The target is a VOC family protein from bacteria, and the binder is a nanobody of 125 residues.

Target sequence: MHDRMEQIIGDYRGFFAAQLEDLWDAGFGISPMPVSHLAYRTATWEEYLKTRTALEALAVANVENVWRGRPISKILLKEPLKLDADHETSLIELIPPVHLFDYPMGLEHVGFVVGKGFADFCDIHKHLFSYAQDMGPHCQPHLVVFRSGYTVKFYERSLHDVVVREGRTFDGFYHAPWQEAV
Starting binder sequence: QVQLVESGGGVVQPGRSLRLSCAASGSTDNIYTEGWYRQAPGKQRELVASIYVGNGRTNYADSVKGRFTISRDNSKNTMYLQMNSLKPEDTAVYYCYALELNRNGKGELEFRGYWGQGTQVTVSS

In silico complex, binder last:
Amino acid sequence: MHDRMEQIIGDYRGFFAAQLEDLWDAGFGISPMPVSHLAYRTATWEEYLKTRTALEALAVANVENVWRGRPISKILLKEPLKLDADHETSLIELIPPVHLFDYPMGLEHVGFVVGKGFADFCDIHKHLFSYAQDMGPHCQPHLVVFRSGYTVKFYERSLHDVVVREGRTFDGFYHAPWQEAV
Amino acid sequence: QVQLVESGGGVVQPGRSLRLSCAASGSTDNIYTEGWYRQAPGKQRELVASIYVGNGRTNYADSVKGRFTISRDNSKNTMYLQMNSLKPEDTAVYYCYALELNRNGKGELEFRGYWGQGTQVTVSS
Repeated sequence: MHDRMEQIIGDYRGFFAAQLEDLWDAGFGISPMPVSHLAYRTATWEEYLKTRTALEALAVANVENVWRGRPISKILLKEPLKLDADHETSLIELIPPVHLFDYPMGLEHVGFVVGKGFADFCDIHKHLFSYAQDMGPHCQPHLVVFRSGYTVKFYERSLHDVVVREGRTFDGFYHAPWQEAV
Repeated sequence: QVQLVESGGGVVQPGRSLRLSCAASGSTDNIYTEGWYRQAPGKQRELVASIYVGNGRTNYADSVKGRFTISRDNSKNTMYLQMNSLKPEDTAVYYCYALELNRNGKGELEFRGYWGQGTQVTVSS
């Protein structure tokens, strides 16, 4: 799993360590919050398709949904990725163009799960967040944008749980119909 | 299950200092973050400063940076707010707040907030 995943998405352990360091430098305390997912951005539709195929060979499911006019994959891996001694995740968010900001391509953000009391967590940390997203009633993450251009997102619940609450299941590979604009 | 008691409020002249204290009691082992909020008449309650209990990392509202200092004595479960160079616009009721972090029976994280009753700070010439 580790070597094959590194071939597909690169040094994800090093990426995760850098994200924790950036959070510390931004003023966040260290906490063993569960990881919802790693997000991977592809520069082209062709890269998206190749990357999706490669990841699905290591996965049990993919639930694509259309968001802002393109499909976004939520790929559930056969085995968790070990990120460090305290963190792991089984979910990869794979994101094709169009990207709404000048994001780094490749591994771009970690999603952490805050859990119950999310509003209280966000309020006492409000000076540290860059902004919040509203992606539906079950998905309203708060973001930190670092000087490097990378981000970290904080969620009330994992994207896995969001997919389930939206009425989908991780029981197969489901690709949304979509056509790339030339 | 966490009780918070503020003290140290009062009336002072502009340019002077006050030190607020917040003593926490009860089930205090799982306090994750503490903070001071304030509410001026006719305004919404706003976060002034916060501190992580475990590592002492602090954060401040822009309006108080360089003038206010938050600190914590972990042995006494007491948080402090040193307020220097006070201005009339600092006049408010100041509330102590604690954010507790636990795991529930399923191992899921759960945050819970607790409020003190407030202490009045009045800065008037």

Nothing here was measured in the laboratory: the structures and every effect on binding are computational predictions.

The first round made two substitutions in the binder's CDR2, N55Y + R57H. Predicted affinity was essentially unchanged, so the starting design remained the incumbent. N55 had packed against the target's W24, and Y55 did so too while also reaching I30. R57 had packed on W24 and G27 and hydrogen-bonded through its side chain to the W24 backbone; H57 kept only the W24 packing. The larger aromatic at 55 may have offset what was given up at 57, though the pair was not separated.

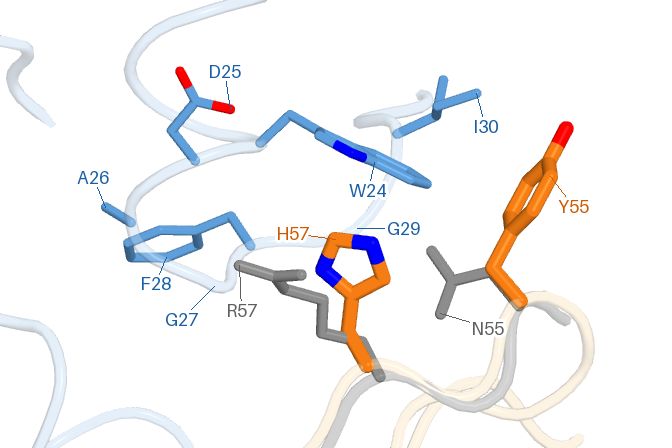
N55Y + R57H near the target's W24, G27 and I30, with the old side chains in gray, the new ones in orange and the target's residues in blue. Only one of the repeated predictions is pictured each time, with dashes for its possible hydrogen bonds; only those that persist from model to model count as bonds in the text.

The second round combined Y52W in CDR2 with F111I in CDR3. This was a large predicted loss, and the incumbent stayed. Y52 had packed on the target's F28 and G29 and hydrogen-bonded to H125 and to the G29 backbone. F111 had packed on M33, V114, G117 and F121, while its backbone paired with that of K116. The model gave no dependable placement for the variant, so its new contacts cannot be read. Both substitutions altered well-used aromatic side chains, and the round could not say which mattered more.

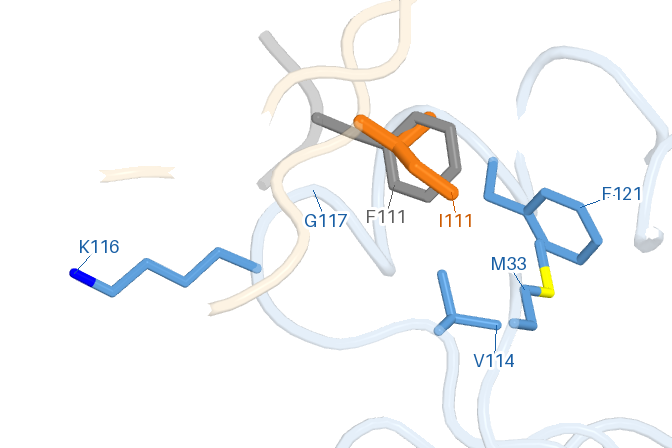
F111I beside the target's M33, V114, G117 and F121.

Next came T33I in CDR1 with L99Y in CDR3. The double variant is expected to be a much weaker binder, and it was set aside. T33 had packed on I124 and L99 on D120, both on target helices. No reliable pose was found for the pair, so the contacts leave the cause open. The extra bulk of tyrosine at 99 may have been hard to fit, but that is only a possibility.

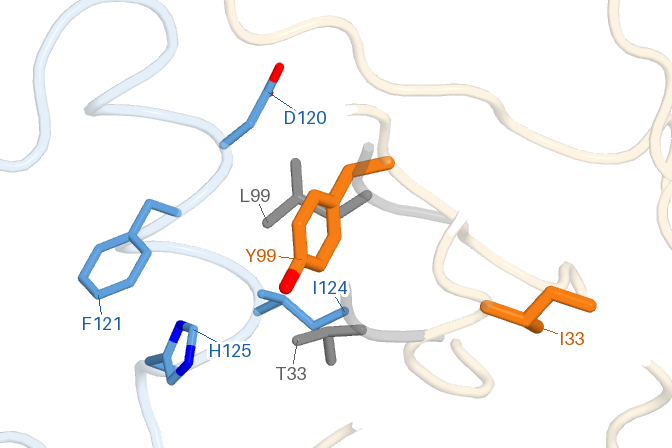
T33I + L99Y laid onto the incumbent's pose, near the target's D120, F121, I124 and H125.

The fourth round paired N55S in CDR2 with E100R in CDR3. Predicted affinity was higher, and the double variant became the incumbent. S55 still packed on the target's W24 despite being smaller, and position 100 had no steady target contact before or after. Elsewhere, the binder's Y32 and L101 now packed on P32, and L99 reached F121. Those added contacts fit the gain, but nothing shows which substitution brought them about.

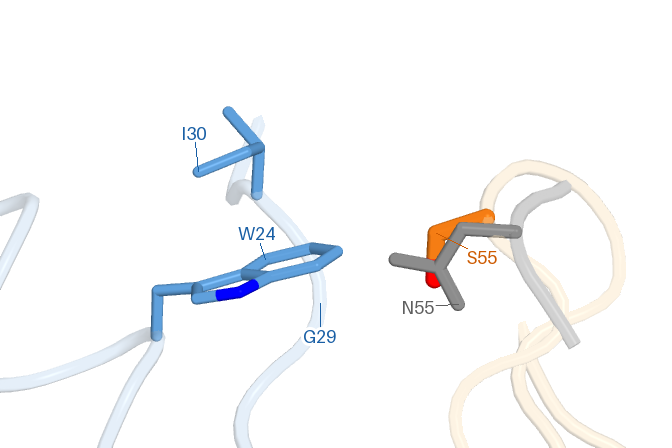
N55S near the target's W24, G29 and I30.

With S55 and R100 in place, the next round tried Y52G + R112N. The result was a large predicted loss, and neither change was kept. Y52 had packed on F28, G29 and H125 of the target and hydrogen-bonded to H125 and the G29 backbone; glycine has no side chain with which to do any of this. R112, in CDR3, had only brushed D120. The variant could not be placed with confidence, but the loss of the tyrosine is the likelier explanation.

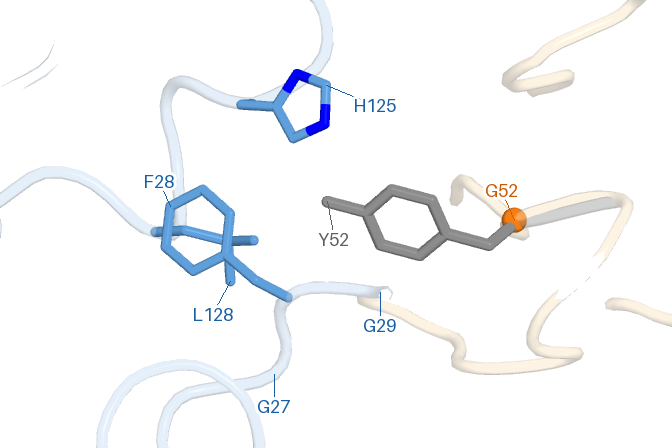
Y52G laid onto the incumbent's pose, near the target's F28, G29 and H125.

Round six returned to T33I, this time with R103I in CDR3. It gave a predicted gain, and both substitutions were carried forward. T33 had packed on I124; I33 packed on I124 and H125. Position 103 had no steady target contact with either residue, and S50 lost its packing on I124. A larger greasy side chain facing I124 plausibly helped, although R103I was never tested apart from it. The result also casts more suspicion on L99Y for the loss in round three, without proving it.

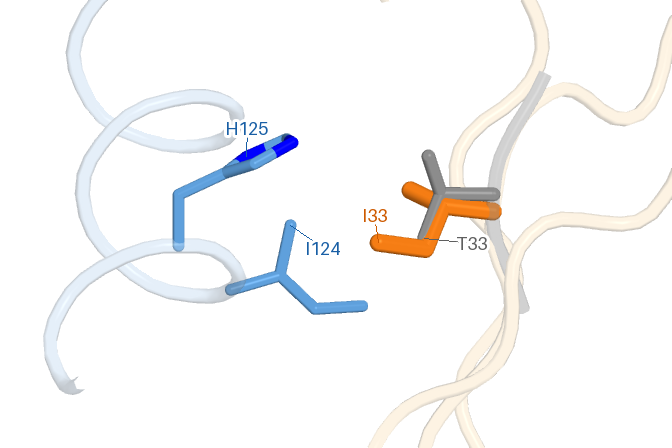
T33I near the target's I124 and H125.

The seventh round joined I33V in CDR1 to L109G in CDR3. A far weaker binder was predicted, so the incumbent held. V33 kept I124 but no longer packed on H125. L109 had packed on the target's P32, M33 and P34, with its backbone hydrogen-bonded to that of K116. G109 made only glancing contacts there, and that backbone bond was gone. Removing a whole hydrophobic side chain probably cost more than trimming isoleucine to valine, but the two were not tested separately.

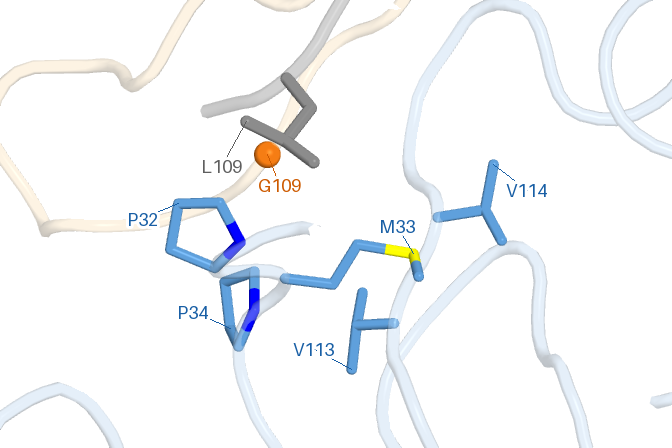
L109G near the target's P32, M33, P34 and V114.

R57S in CDR2 and F111I in CDR3 made up the eighth round. Predicted affinity fell sharply, and the variant was dropped. R57 had hydrogen-bonded to the W24 backbone and packed on W24 and G27, and F111 had filled the space among M33, V114, G117 and F121. The model settled on no trustworthy pose. F111I had now accompanied two large predicted losses, each time with a partner, which suggests a need for the aromatic ring without establishing it.

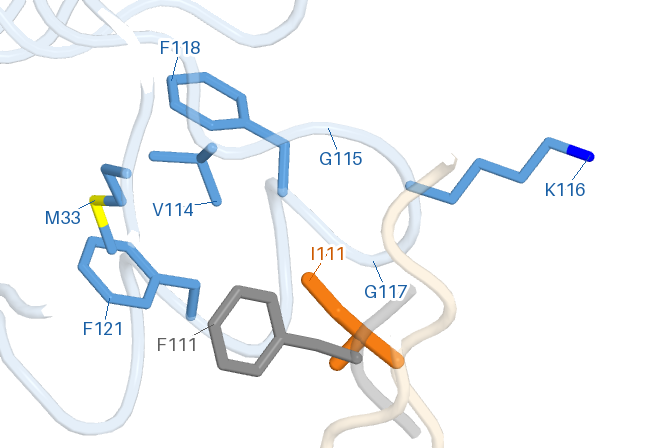
F111I laid onto the incumbent's pose, near the target's M33, V114, K116 and F121.

Round nine was a single substitution in CDR3, E110F. It caused a large predicted loss. E110 had packed on the target's K116 and formed a salt bridge with it; F110 still packed there but carried no charge to pair with the lysine. The binder also lost L99's packing on D120, L109's on M33, and the L47 backbone hydrogen bond to H127. Losing the charge pair is the simplest explanation.

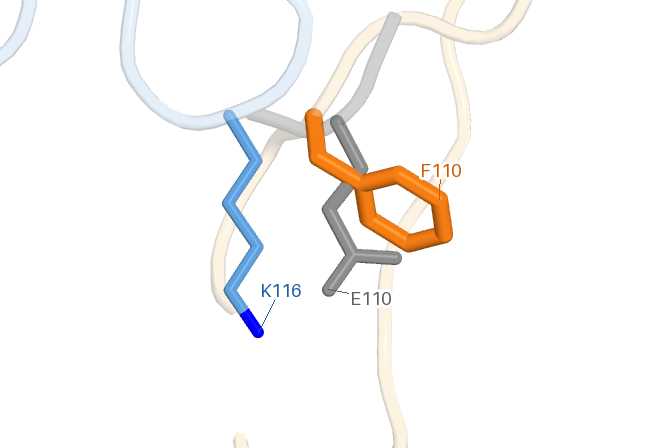
E110F beside the target's K116.

The tenth round tested S55N alone, restoring the asparagine of the starting design. Predicted affinity was about level, and S55 stayed in the incumbent. S55 had touched W24 only lightly; N55 packed on it more fully, and Y32 gained packing on F121. These extra contacts brought no predicted benefit. That hints that E100R may have mattered more than N55S in round four, though E100R was never tried by itself.

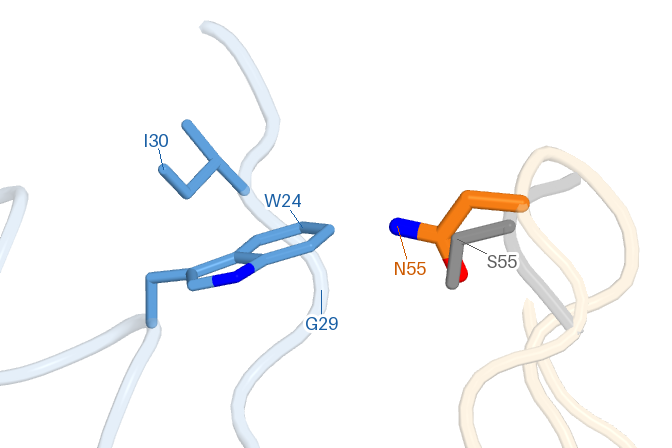
S55N near the target's W24, G29 and I30.

N59Q in CDR2 was then combined with G113P in CDR3. The pair is expected to bind much more weakly, and the incumbent was unchanged. N59 had packed on the target's L128, while G113 had only grazed D120. No dependable pose emerged, so the contacts cannot assign the loss. Proline is rigid and could have disturbed the CDR3 backbone, but the longer side chain at 59 was not ruled out.

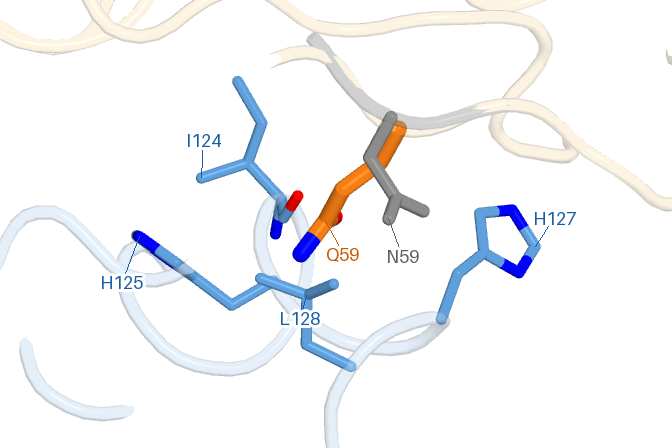
N59Q laid onto the incumbent's pose, near the target's H127 and L128.

Round twelve changed one residue, Y52F in CDR2. Removing a single hydroxyl produced a large predicted loss. Y52 had packed on F28 and G29 and hydrogen-bonded to H125 and the G29 backbone. Phenylalanine keeps the ring but cannot make those side-chain hydrogen bonds. The variant had no reliable pose, yet the result suggests that the ring alone was not enough.

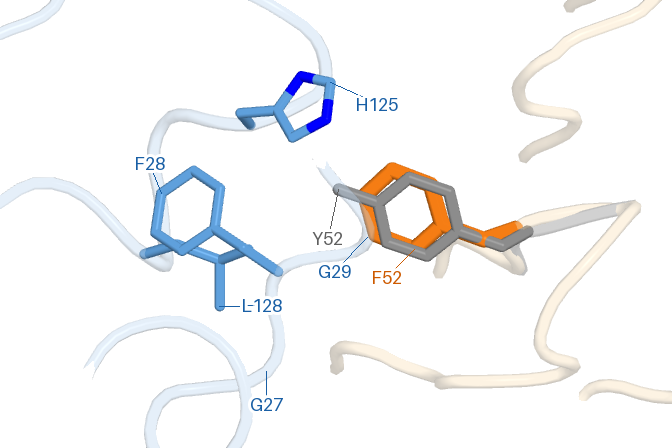
Y52F laid onto the incumbent's pose, near the target's F28, G29 and H125.

Y32T in CDR1 and L101V in CDR3 formed the thirteenth round. Predicted affinity was far lower, and the incumbent stayed. Y32 had lightly touched several target residues, among them S31, M33, F121 and H125, and L101 had brushed P32. The variant was modelled in a different pose, with T32 grazing the target's L100 and V101 packing on the target's F101. Two smaller side chains may have held the original site less well, but their effects cannot be separated.

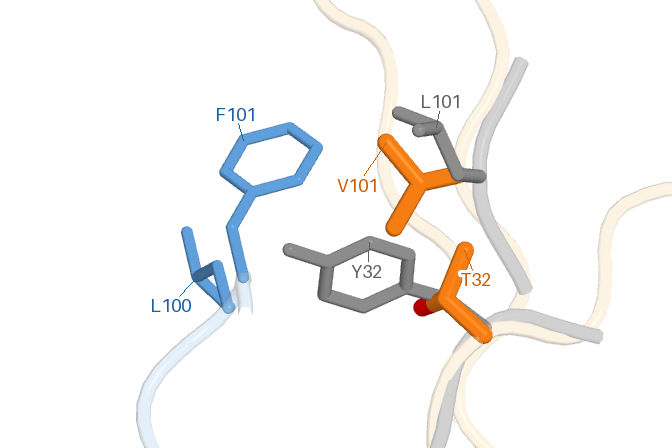
Y32T + L101V in the new pose near the target's L100 and F101, with the old binder laid over it.

The fourteenth round put E34M in CDR1 together with N59V in CDR2. The variant is expected to be a weaker binder, by a plain margin, and was not adopted. Position 34 grazed I124 before and after, and position 59 packed on L128 throughout. The contacts therefore do not explain the drop; both substitutions replaced polar side chains with greasy ones, which may have played a part.

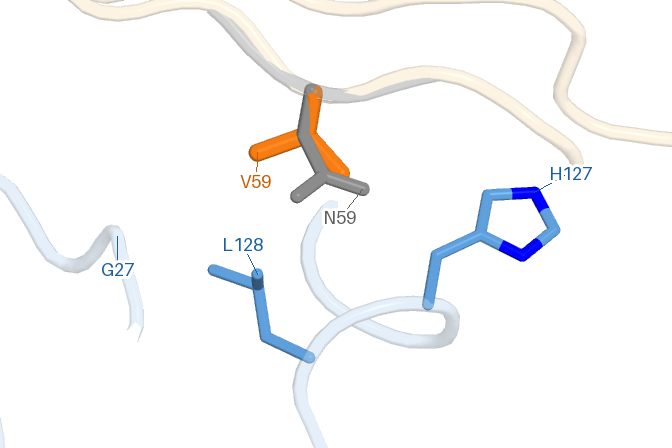
N59V near the target's G27, H127 and L128.

Round fifteen was G35R in CDR1, tested alone. It brought a large predicted loss. G35 had lain close to I124 with only slight contact. Arginine adds a long, charged side chain where there had been none, and probably did not fit. No confident placement was found.

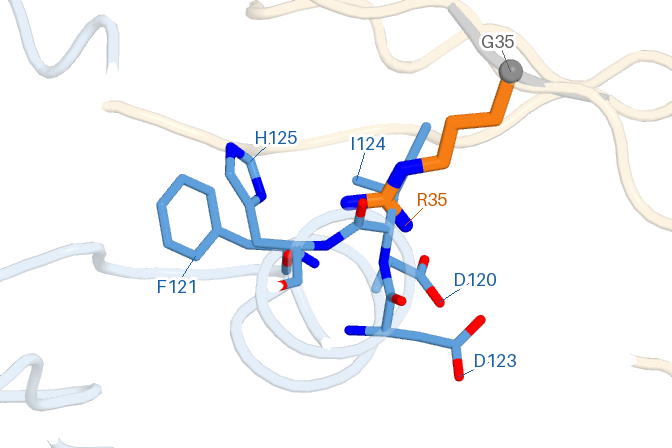
G35R laid onto the incumbent's pose, near the target's D120, D123 and I124.

The sixteenth round replaced the CDR2 tyrosine with glutamine, Y52Q. Again the predicted loss was large. Q52 hydrogen-bonded to the backbones of G27 and G29, but the packing on F28 and the hydrogen bond to H125 disappeared. Y32 gained packing on F121 and H125, which did not compensate. Polarity without an aromatic ring seems to have been insufficient here.

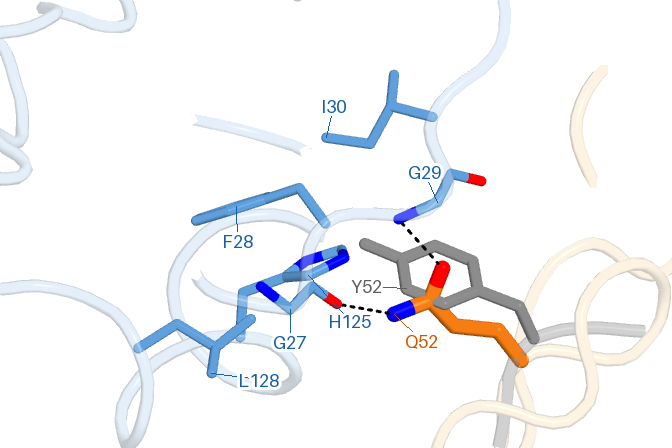
Y52Q near the target's G27, F28, G29 and H125.

Y97M + L99R, both in CDR3, came next. This pair was predicted to bind far more weakly and was rejected. Y97 had packed on I124, and L99 on D120 and F121. The variant had no dependable pose. An arginine may suit D120 by charge but not the greasy face of F121, and the loss of the Y97 ring could equally be responsible.

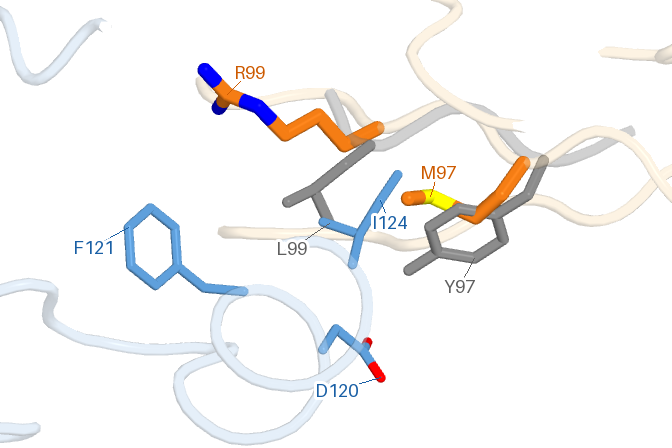
Y97M + L99R laid onto the incumbent's pose, near the target's D120, F121 and I124.

The eighteenth round was L101R in CDR3, on its own. It gave a predicted gain and became the incumbent. L101 had only skimmed P32, whereas the side chain of R101 hydrogen-bonded to the P32 backbone. Exchanging a weak greasy touch for a polar bond is a reasonable explanation.

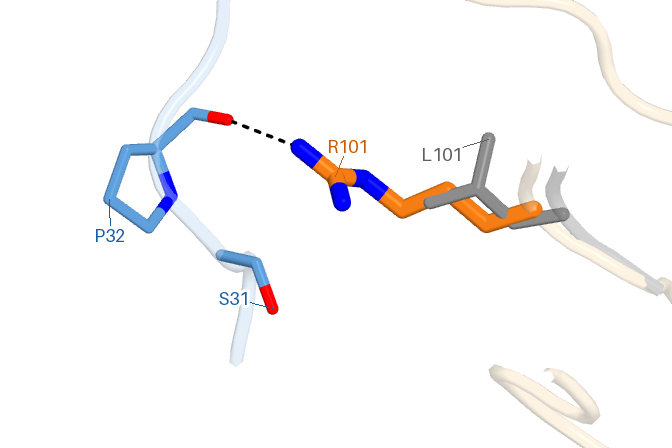
L101R near the target's S31 and P32.

That variant was the best of the series, with a predicted affinity far higher than the starting design's. It carried T33I, N55S, E100R, L101R and R103I.

Final binder sequence: QVQLVESGGGVVQPGRSLRLSCAASGSTDNIYIEGWYRQAPGKQRELVASIYVGSGRTNYADSVKGRFTISRDNSKNTMYLQMNSLKPEDTAVYYCYALRRNINGKGELEFRGYWGQGTQVTVSS

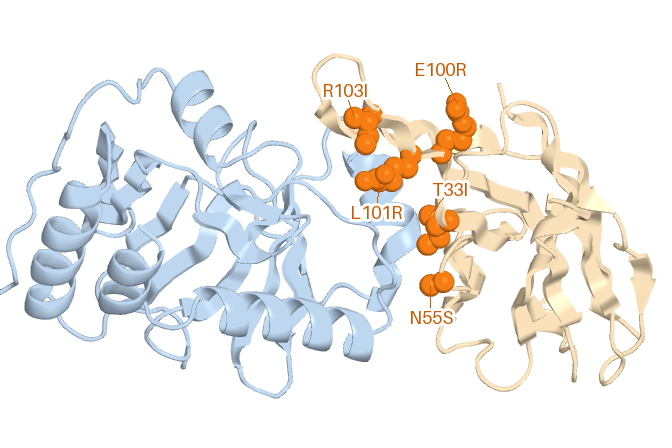
The whole final complex, target in pale blue and binder in pale orange, with the side chains that differ from the start as orange spheres.

Taken together, the predictions favored a binder that kept tyrosine at 52, where both the ring and the hydroxyl seemed to be needed beside F28, G29 and H125. Phenylalanine and glutamine each brought a large predicted loss alone, as did glycine and tryptophan in pairs. They also favored an acidic residue at 110 facing K116, and glycine at 35, where the one large, charged replacement fared badly.

At 101, arginine reaching the P32 backbone was favored. Isoleucine at 33 suited I124 and H125, though its gain came alongside R103I. Greasy side chains at 109 and 111, lining the region from M33 to F121, looked important, as did Y97 and L99 against the helix bearing D120, F121 and I124; these positions were tested only in pairs, so the case for each is weaker. The same doubt covers N59 near L128.

Position 55 was forgiving: serine and asparagine were predicted to be about equal against W24. R57 made good contacts, but histidine there, paired with N55Y, cost nothing overall. The benefit of R100 remained unexplained by contacts. The changes to avoid, on these predictions, were any loss of the tyrosine at 52, loss of the negative charge at 110, and added bulk at 35.